Target, the Streptococcus helicase BlpT: MNTVLFQARANRLIEDVLKAFQLDKRGTMDELRLEKHLQEILQVLNESTDINRLTIRLEKFYQNASFLIGLGDVQLSEATKRAWRAYDQFHYDQVKPKLLLHGNTRLG

Starting minibinder, 89 residues: MSEEEERKENEEGLLEIPVMSFVVDLFARRIVEAGELNRRSVLKAAEFVARMAKKKFKGRLAPEVLDRVVDEKVEEVKEVFLKAAEEAQ

Structure prediction before any mutation:
């Protein structure tokens, strides 16, 4: 995949999550942490052109966000859920495979 | 940033990912095994998980990186479970 397209797609999808979430959030501690994770990964996407770094940072973001969404005191509106599912699909289709290839090179 | 620093940072990032997963999985397992969700069980789980994660990954990461990753993740997970414990009372 073209690195520019990968970065732009990730940025667009995560921006959609953040914007929808900011309209709906209650302001619990876990929701503030989720918002912080969303803001931080967008900054990384704006600052880095290294696809390996982006892939690693996106996976860390995904693990942190997924934990909060699944187990934290986080309530998502239907709009935010739709935005998150769109990113989740992109993450599984594009980020997980790149991480696997990078990890295989390192491990093996 | 130099190529060497970038490569080293990427290598550490790859090794940090399984540490984060281990902390979450073990913490959740300890809470289930305790059979209760309260402040005491959560704090005990946090202490145990931090020790086990540092022991399991010793030598795979620089000690200061391992300590930071474990402690930061344990703190985040601990706070989630503490909130859940407060709501269950």
């Amino acid at each position: 995949m073209n690195t520019v397209l990968f970065q732009a797609r990730a940025n667009r999808l995560i921006e959609d999550v953040l914007k929808a979430f900011q309209l709906d959030k209650r302001g619990t501690m876990d929701e503030l942490r989720l918002e912080k994770h969303l803001q931080e990964i967008l900054q990384v996407l704006n600052e880095s052109t290294d696809i390996n770094r982006l892939t690693i940072r996106l996976e860390k973001f995904y693990q942190n966000a997924s934990f909060l969404i699944g187990l934290g005191d986080v309530q998502l509106s239907e709009a935010t859920k739709r935005a998150w599912r769109a990113y989740d699909q992109f993450h599984y289709d594009q980020v997980k495979p790149k991480l696997l290839l990078h990890g295989n090179t390192r491990l093996g | 940033m130099s190529e060497e620093e970038e490569r080293k940072e990427n290598e550490e990032g790859l090794l940090e990912i399984p540490v984060m997963s281990f902390v979450v999985d073990l913490f959740a397992r300890r809470i289930v095994e305790a059979g209760e969700l309260n402040r005491r069980s959560v704090l005990k789980a946090a202490e145990f998980v931090a020790r086990m994660a540092k022991k399991k990954f010793k030598g795979r990461l620089a000690p200061e990186v391992l300590d930071r990753v474990v402690d930061e993740k344990v703190e985040e997970v601990k706070e989630v479970f503490l909130k859940a414990a407060e709501e269950a009372q």

The site on BlpT is mostly helical. The binder's helix 1 runs along a polar stretch of the target, including D50, R53, K60 and Q63, with hydrophobic I56 in its midst. Helix 3 covers the target's F67 and L71, near the charged R33 and D73.

All structures and binding outcomes here are computed predictions, not measurements. Each round makes changes to the template, the best design so far.

## Round 1

Will E9W/V77W let the binder engage the target more strongly?

Result: No, less strongly, by prediction. In the template, E9 forms a salt bridge with target R53, and V77 rests against target F67. The tryptophans remove a charge and add bulk, and the variant has no reliable placement. Either change could be responsible, and neither is kept.

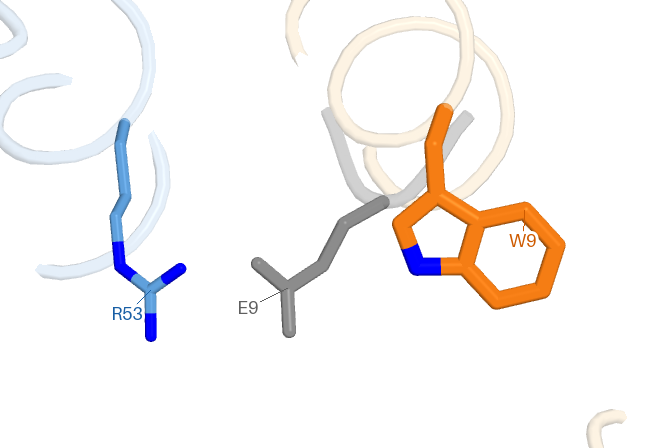
E9W near target R53, with the variant laid onto the template's pose; the old side chain is gray, the new one orange and the target's residues blue. These views use one predicted model apiece and draw its polar contacts as dashes; the text follows the consensus of the predictions, so the two can differ.

## Round 2

Briefly, what does N10I/V24R do to binding?

Result: It is predicted to impair it, so the template stays. Binder N10 hydrogen-bonds to target D50, which an isoleucine side chain cannot do. V24R puts a charge where valine touched target F67. Both are plausible costs, though the new contacts are uncertain.

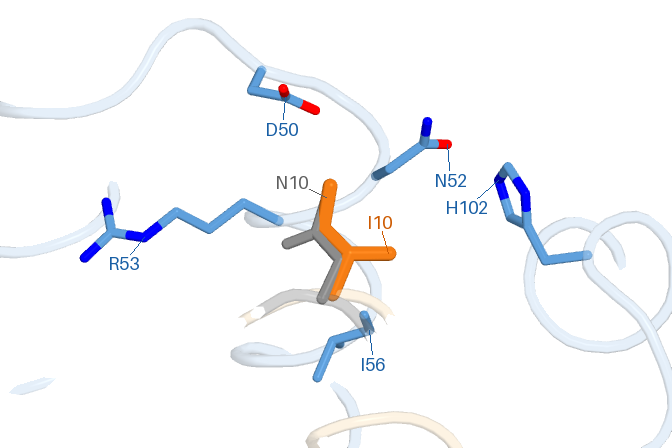
N10I among target D50, R53 and I56.

## Round 3

Would the L14F/E76F variant bind more weakly than the template, or more strongly?

Result: More strongly, the prediction says, and it becomes the template. Binder F14 keeps leucine's contacts with target I56 and H102 and also reaches L99, G103 and L107. Binder E76 only grazed the target, whereas F76 lies against its N64, F67 and L68.

Nearby, the backbone of binder I17 gains a hydrogen bond to target Q63, while binder K73 loses one to target N64. Added hydrophobic packing probably helps, but neither change can be credited alone.

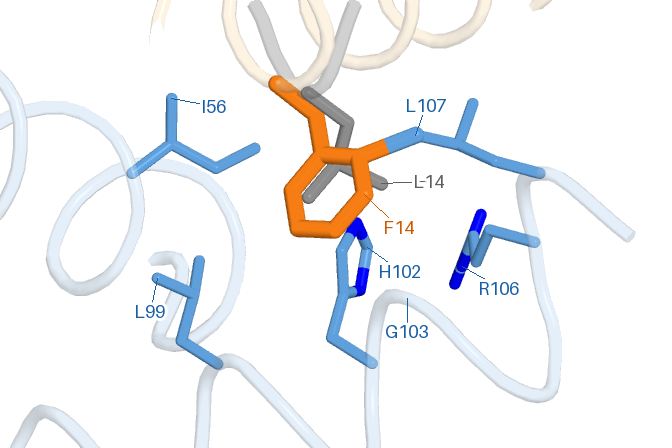
L14F beside target I56, L99, H102 and L107.

## Round 4

Does E87R reduce binding to the target?

Result: No, it greatly increases predicted binding and is carried forward. Binder E87 sat close to target D73, negative against negative. R87 lies against D73 and hydrogen-bonds to the backbone of target L71, a residue that binder F81 now touches too. Trading repulsion for attraction likely explains the gain.

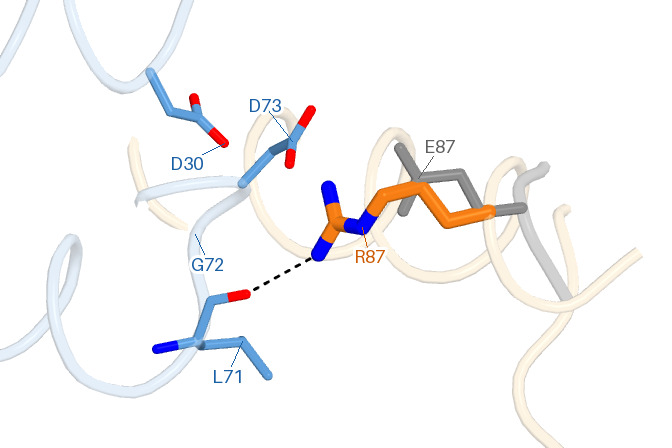
E87R with target D30, L71, G72 and D73.

## Round 5

Judge the E6K/F14D variant: does binding drop?

Result: Yes, predicted binding drops sharply, and both changes are discarded. Lysine should suit the nearby target D50, but aspartate brings a charge to where binder F14 met target I56 and L99. That mismatch is the likelier cause, though no dependable structure emerges to confirm it.

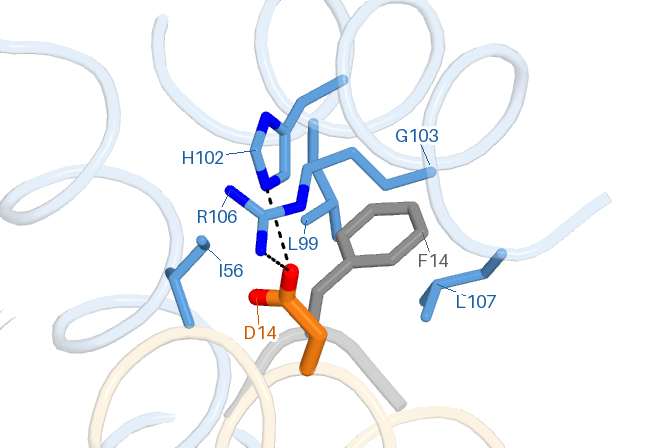
F14D facing target I56, L99 and G103.

## Round 6

Will E6F/M20L give the binder a stronger hold?

Result: No, a far weaker one is predicted, so the template stands. E6F removes a negative charge near target D50, while M20L swaps the flexible methionine against target Q63 for a branched side chain. Leucine may fit poorly, but the variant cannot be placed with confidence.

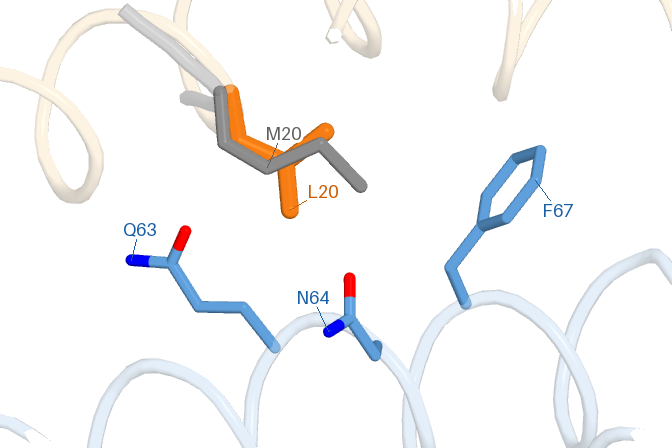
M20L near target Q63, N64 and F67.

## Round 7

In short, how does I17F/S21N affect binding?

Result: It severely impairs modelled binding and is dropped. Binder I17 fits against target E59 and L99, and binder S21 hydrogen-bonds to target Q63. Both replacements are larger and might crowd this stretch, although where they would sit is unclear.

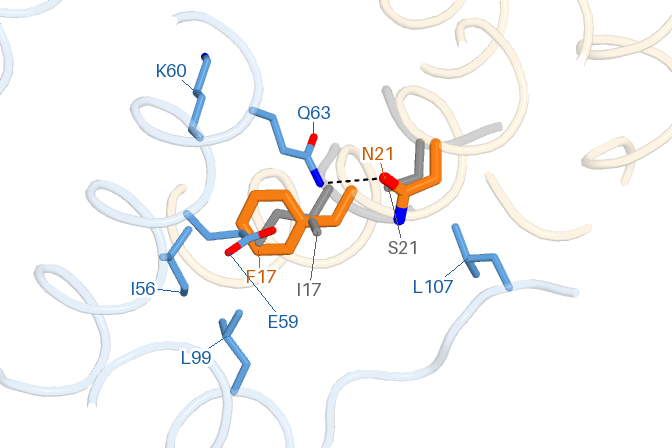
I17F/S21N with target E59, Q63 and L99.

## Round 8

Would G13Y/I17V bind more weakly or more strongly than the template?

Result: Far more weakly, by prediction, so neither change stays. Binder G13 just brushes target I56 and K60, and there may be no room for tyrosine. Valine, meanwhile, trims a carbon from the binder's packed I17. No clear bound arrangement is found to separate these explanations.

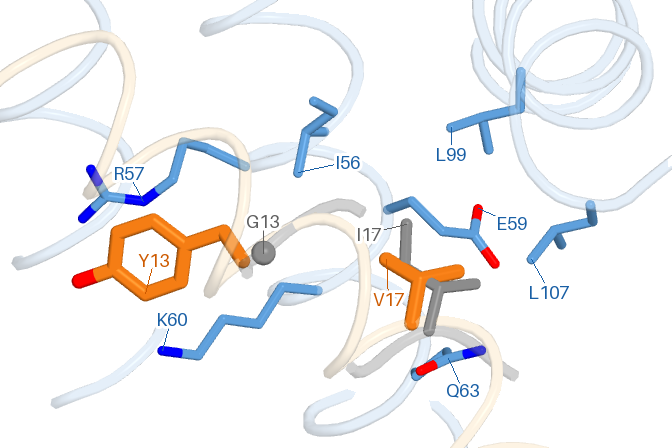
G13Y/I17V beside target I56, E59 and K60.

## Round 9

Does I17T reduce binding?

Result: Yes, it greatly reduces predicted binding, and I17 stays. Threonine branches like isoleucine but is shorter and polar, so it probably cannot supply the same packing against target E59 and L99. This change alone leaves the binder's placement uncertain.

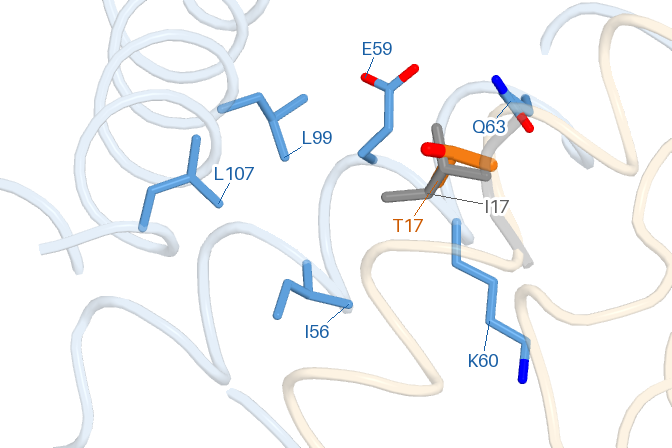
I17T among target E59, Q63 and L99.

## Round 10

Judge E9F/E16D: does binding fall?

Result: Yes, computed binding falls steeply, and the template is unchanged. Binder E9 forms salt bridges with target R53 and R57, as binder E16 does with target K60. Phenylalanine has no charge to offer, and aspartate has less reach than glutamate. Without a trustworthy structure, either remains a suspect.

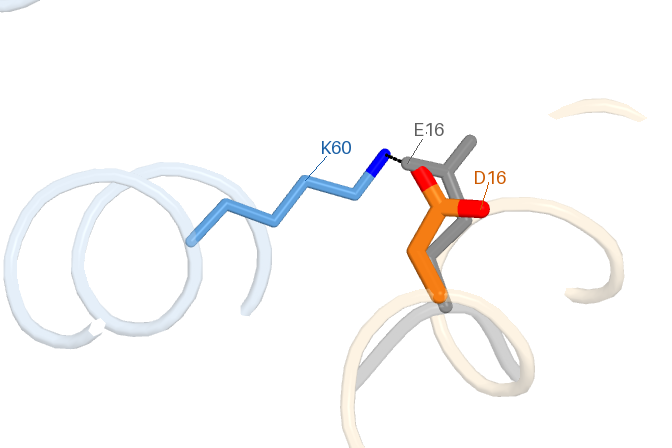
E16D opposite target K60.

## Round 11

Will F14L/F81Y let the binder engage the target more strongly?

Result: Yes, stronger binding is predicted, and both changes join the template. The restored L14 touches target I56 and H102, giving up L99 and G103. Binder Y81 covers target F67 and L71, just as F81 did. These contacts do not explain the gain, but position 14 evidently can do without an aromatic ring.

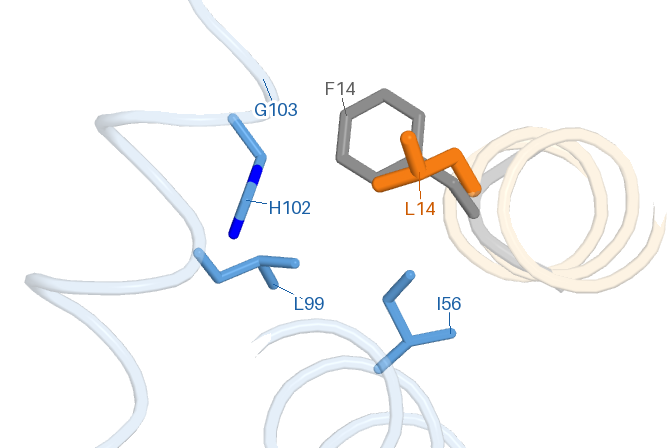
F14L with target I56, L99, H102 and G103.

## Round 12

Briefly, what does E79K/R87E do to binding?

Result: It impairs predicted binding and is not kept. Binder E79 had a salt bridge with target R33, where K79 now sets positive against positive. Binder E87 loses arginine's hydrogen bond to target L71 and again faces the acidic D73. A new salt bridge from binder K83 to target D73 apparently cannot compensate.

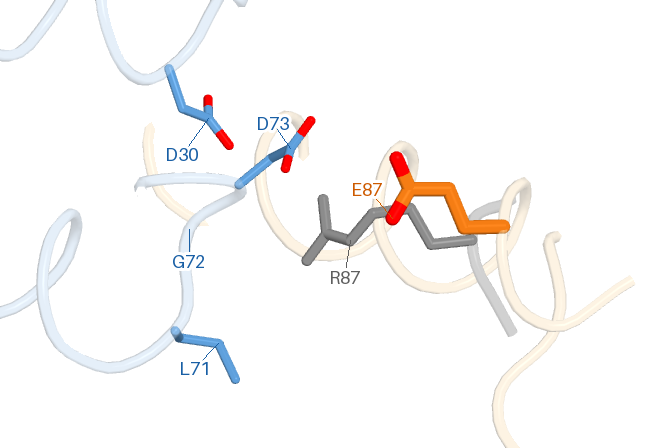
R87E near target L71 and D73.

## Round 13

Would V77F/V80R bind more weakly than the template, or more strongly?

Result: Much more weakly, as modelled, so the valines stay. Both touch target F67, and binder V80 also meets target L71. A bulky ring and a long, charged side chain may disrupt this close hydrophobic fit; the variant finds no convincing position on the target.

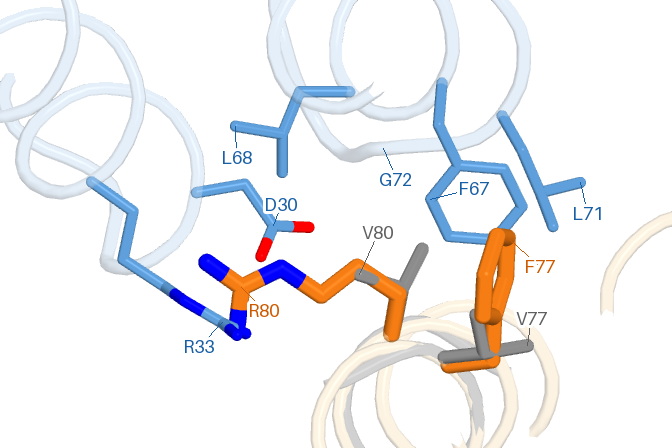
V77F/V80R by target F67 and L71, with the variant laid onto the template's pose.

## Round 14

Does E9R/V80F reduce binding?

Result: Yes, a large reduction is predicted, and the pair is set aside. E9R turns the salt-bridge partner of target R53 into a like charge. V80F stays hydrophobic but may be too large beside target F67 and L71. The bound structure is too uncertain to say which matters more.

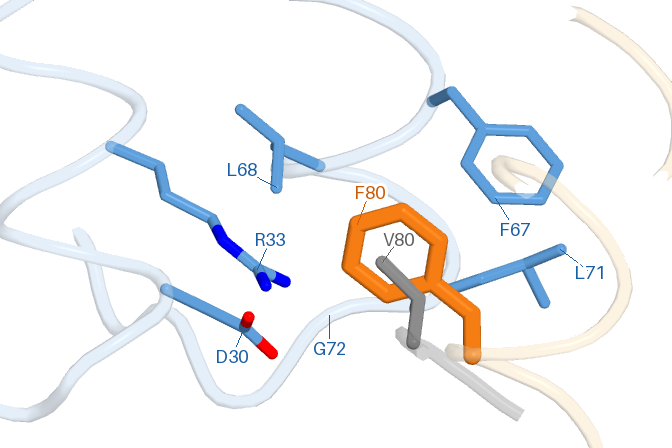
V80F beside target F67, L68 and L71.

## Round 15

Judge the E6L/S21K variant: does binding drop?

Result: No, predicted binding climbs, and this becomes the template. Binder L6 nestles against target D50 and R53, where glutamate had faced the like charge of D50. Binder E9 gains packing with target R53 and a salt bridge to R57. Binder K21 loses serine's hydrogen bond and scarcely reaches target Q63. The contacts point toward E6L, but no variant isolates it.

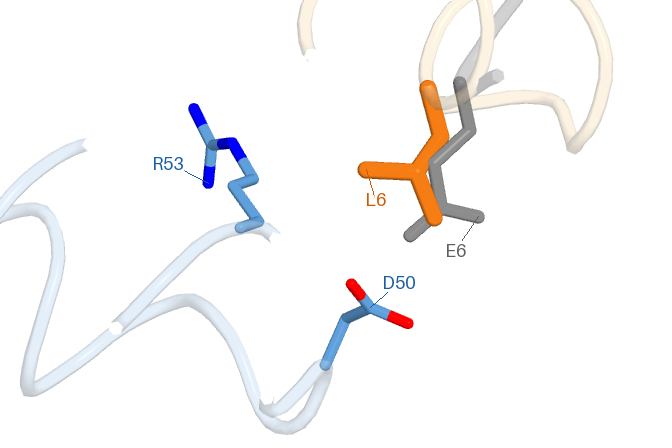
E6L with target D50 and R53.

## Round 16

Will I17T strengthen binding on this template?

Result: No, far weaker binding is predicted, and I17 is retained. Binder T17 keeps the backbone hydrogen bond to target Q63 and touches E59 and Q63, but loses isoleucine's contact with target I56. Binder N10 gains contacts with target D50 and N52. Together with round 9, this suggests that position 17 depends on hydrophobic packing.

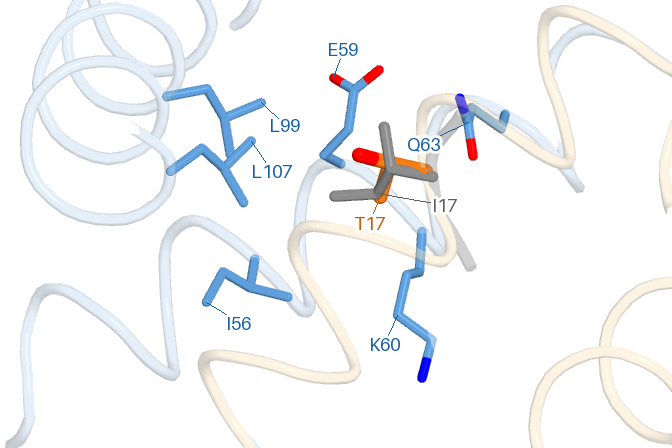
I17T near target I56, E59 and Q63.

## The final design

The best design comes from round 15. It carries E6L/S21K/E76F/F81Y/E87R and is predicted to bind far more strongly than the start.

Final sequence: MSEEELRKENEEGLLEIPVMKFVVDLFARRIVEAGELNRRSVLKAAEFVARMAKKKFKGRLAPEVLDRVVDEKVEFVKEVYLKAAERAQ

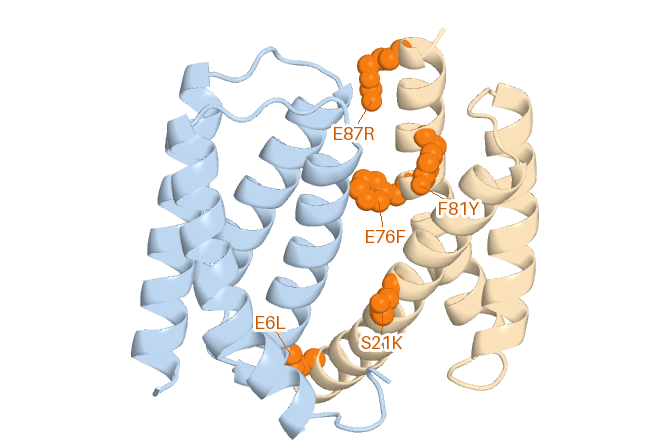
The final complex, with the target pale blue, the binder pale orange and side chains that differ from the start as orange spheres.

On the binder's helix 1, the predictions favor isoleucine at 17 and leucine at 14 against target I56, with acidic E9 and E16 facing target R53, R57 and K60. Binder L6, N10, M20 and V24 complete this face, though their support, like that for 9, 14 and 16, comes only from paired changes.

On helix 3, they favor aromatic residues at 76 and 81 and compact valines at 77 and 80 around target F67 and L71. Arginine at 87, beside target D73, is the clearest single gain.

The predictions argue against threonine at binder position 17 and against placing like charges by target D73. Less directly, they also disfavor positive charges facing target R33 or R53, charged residues at binder positions 14, 24 and 80, and bulky rings at 13, 17, 77 and 80.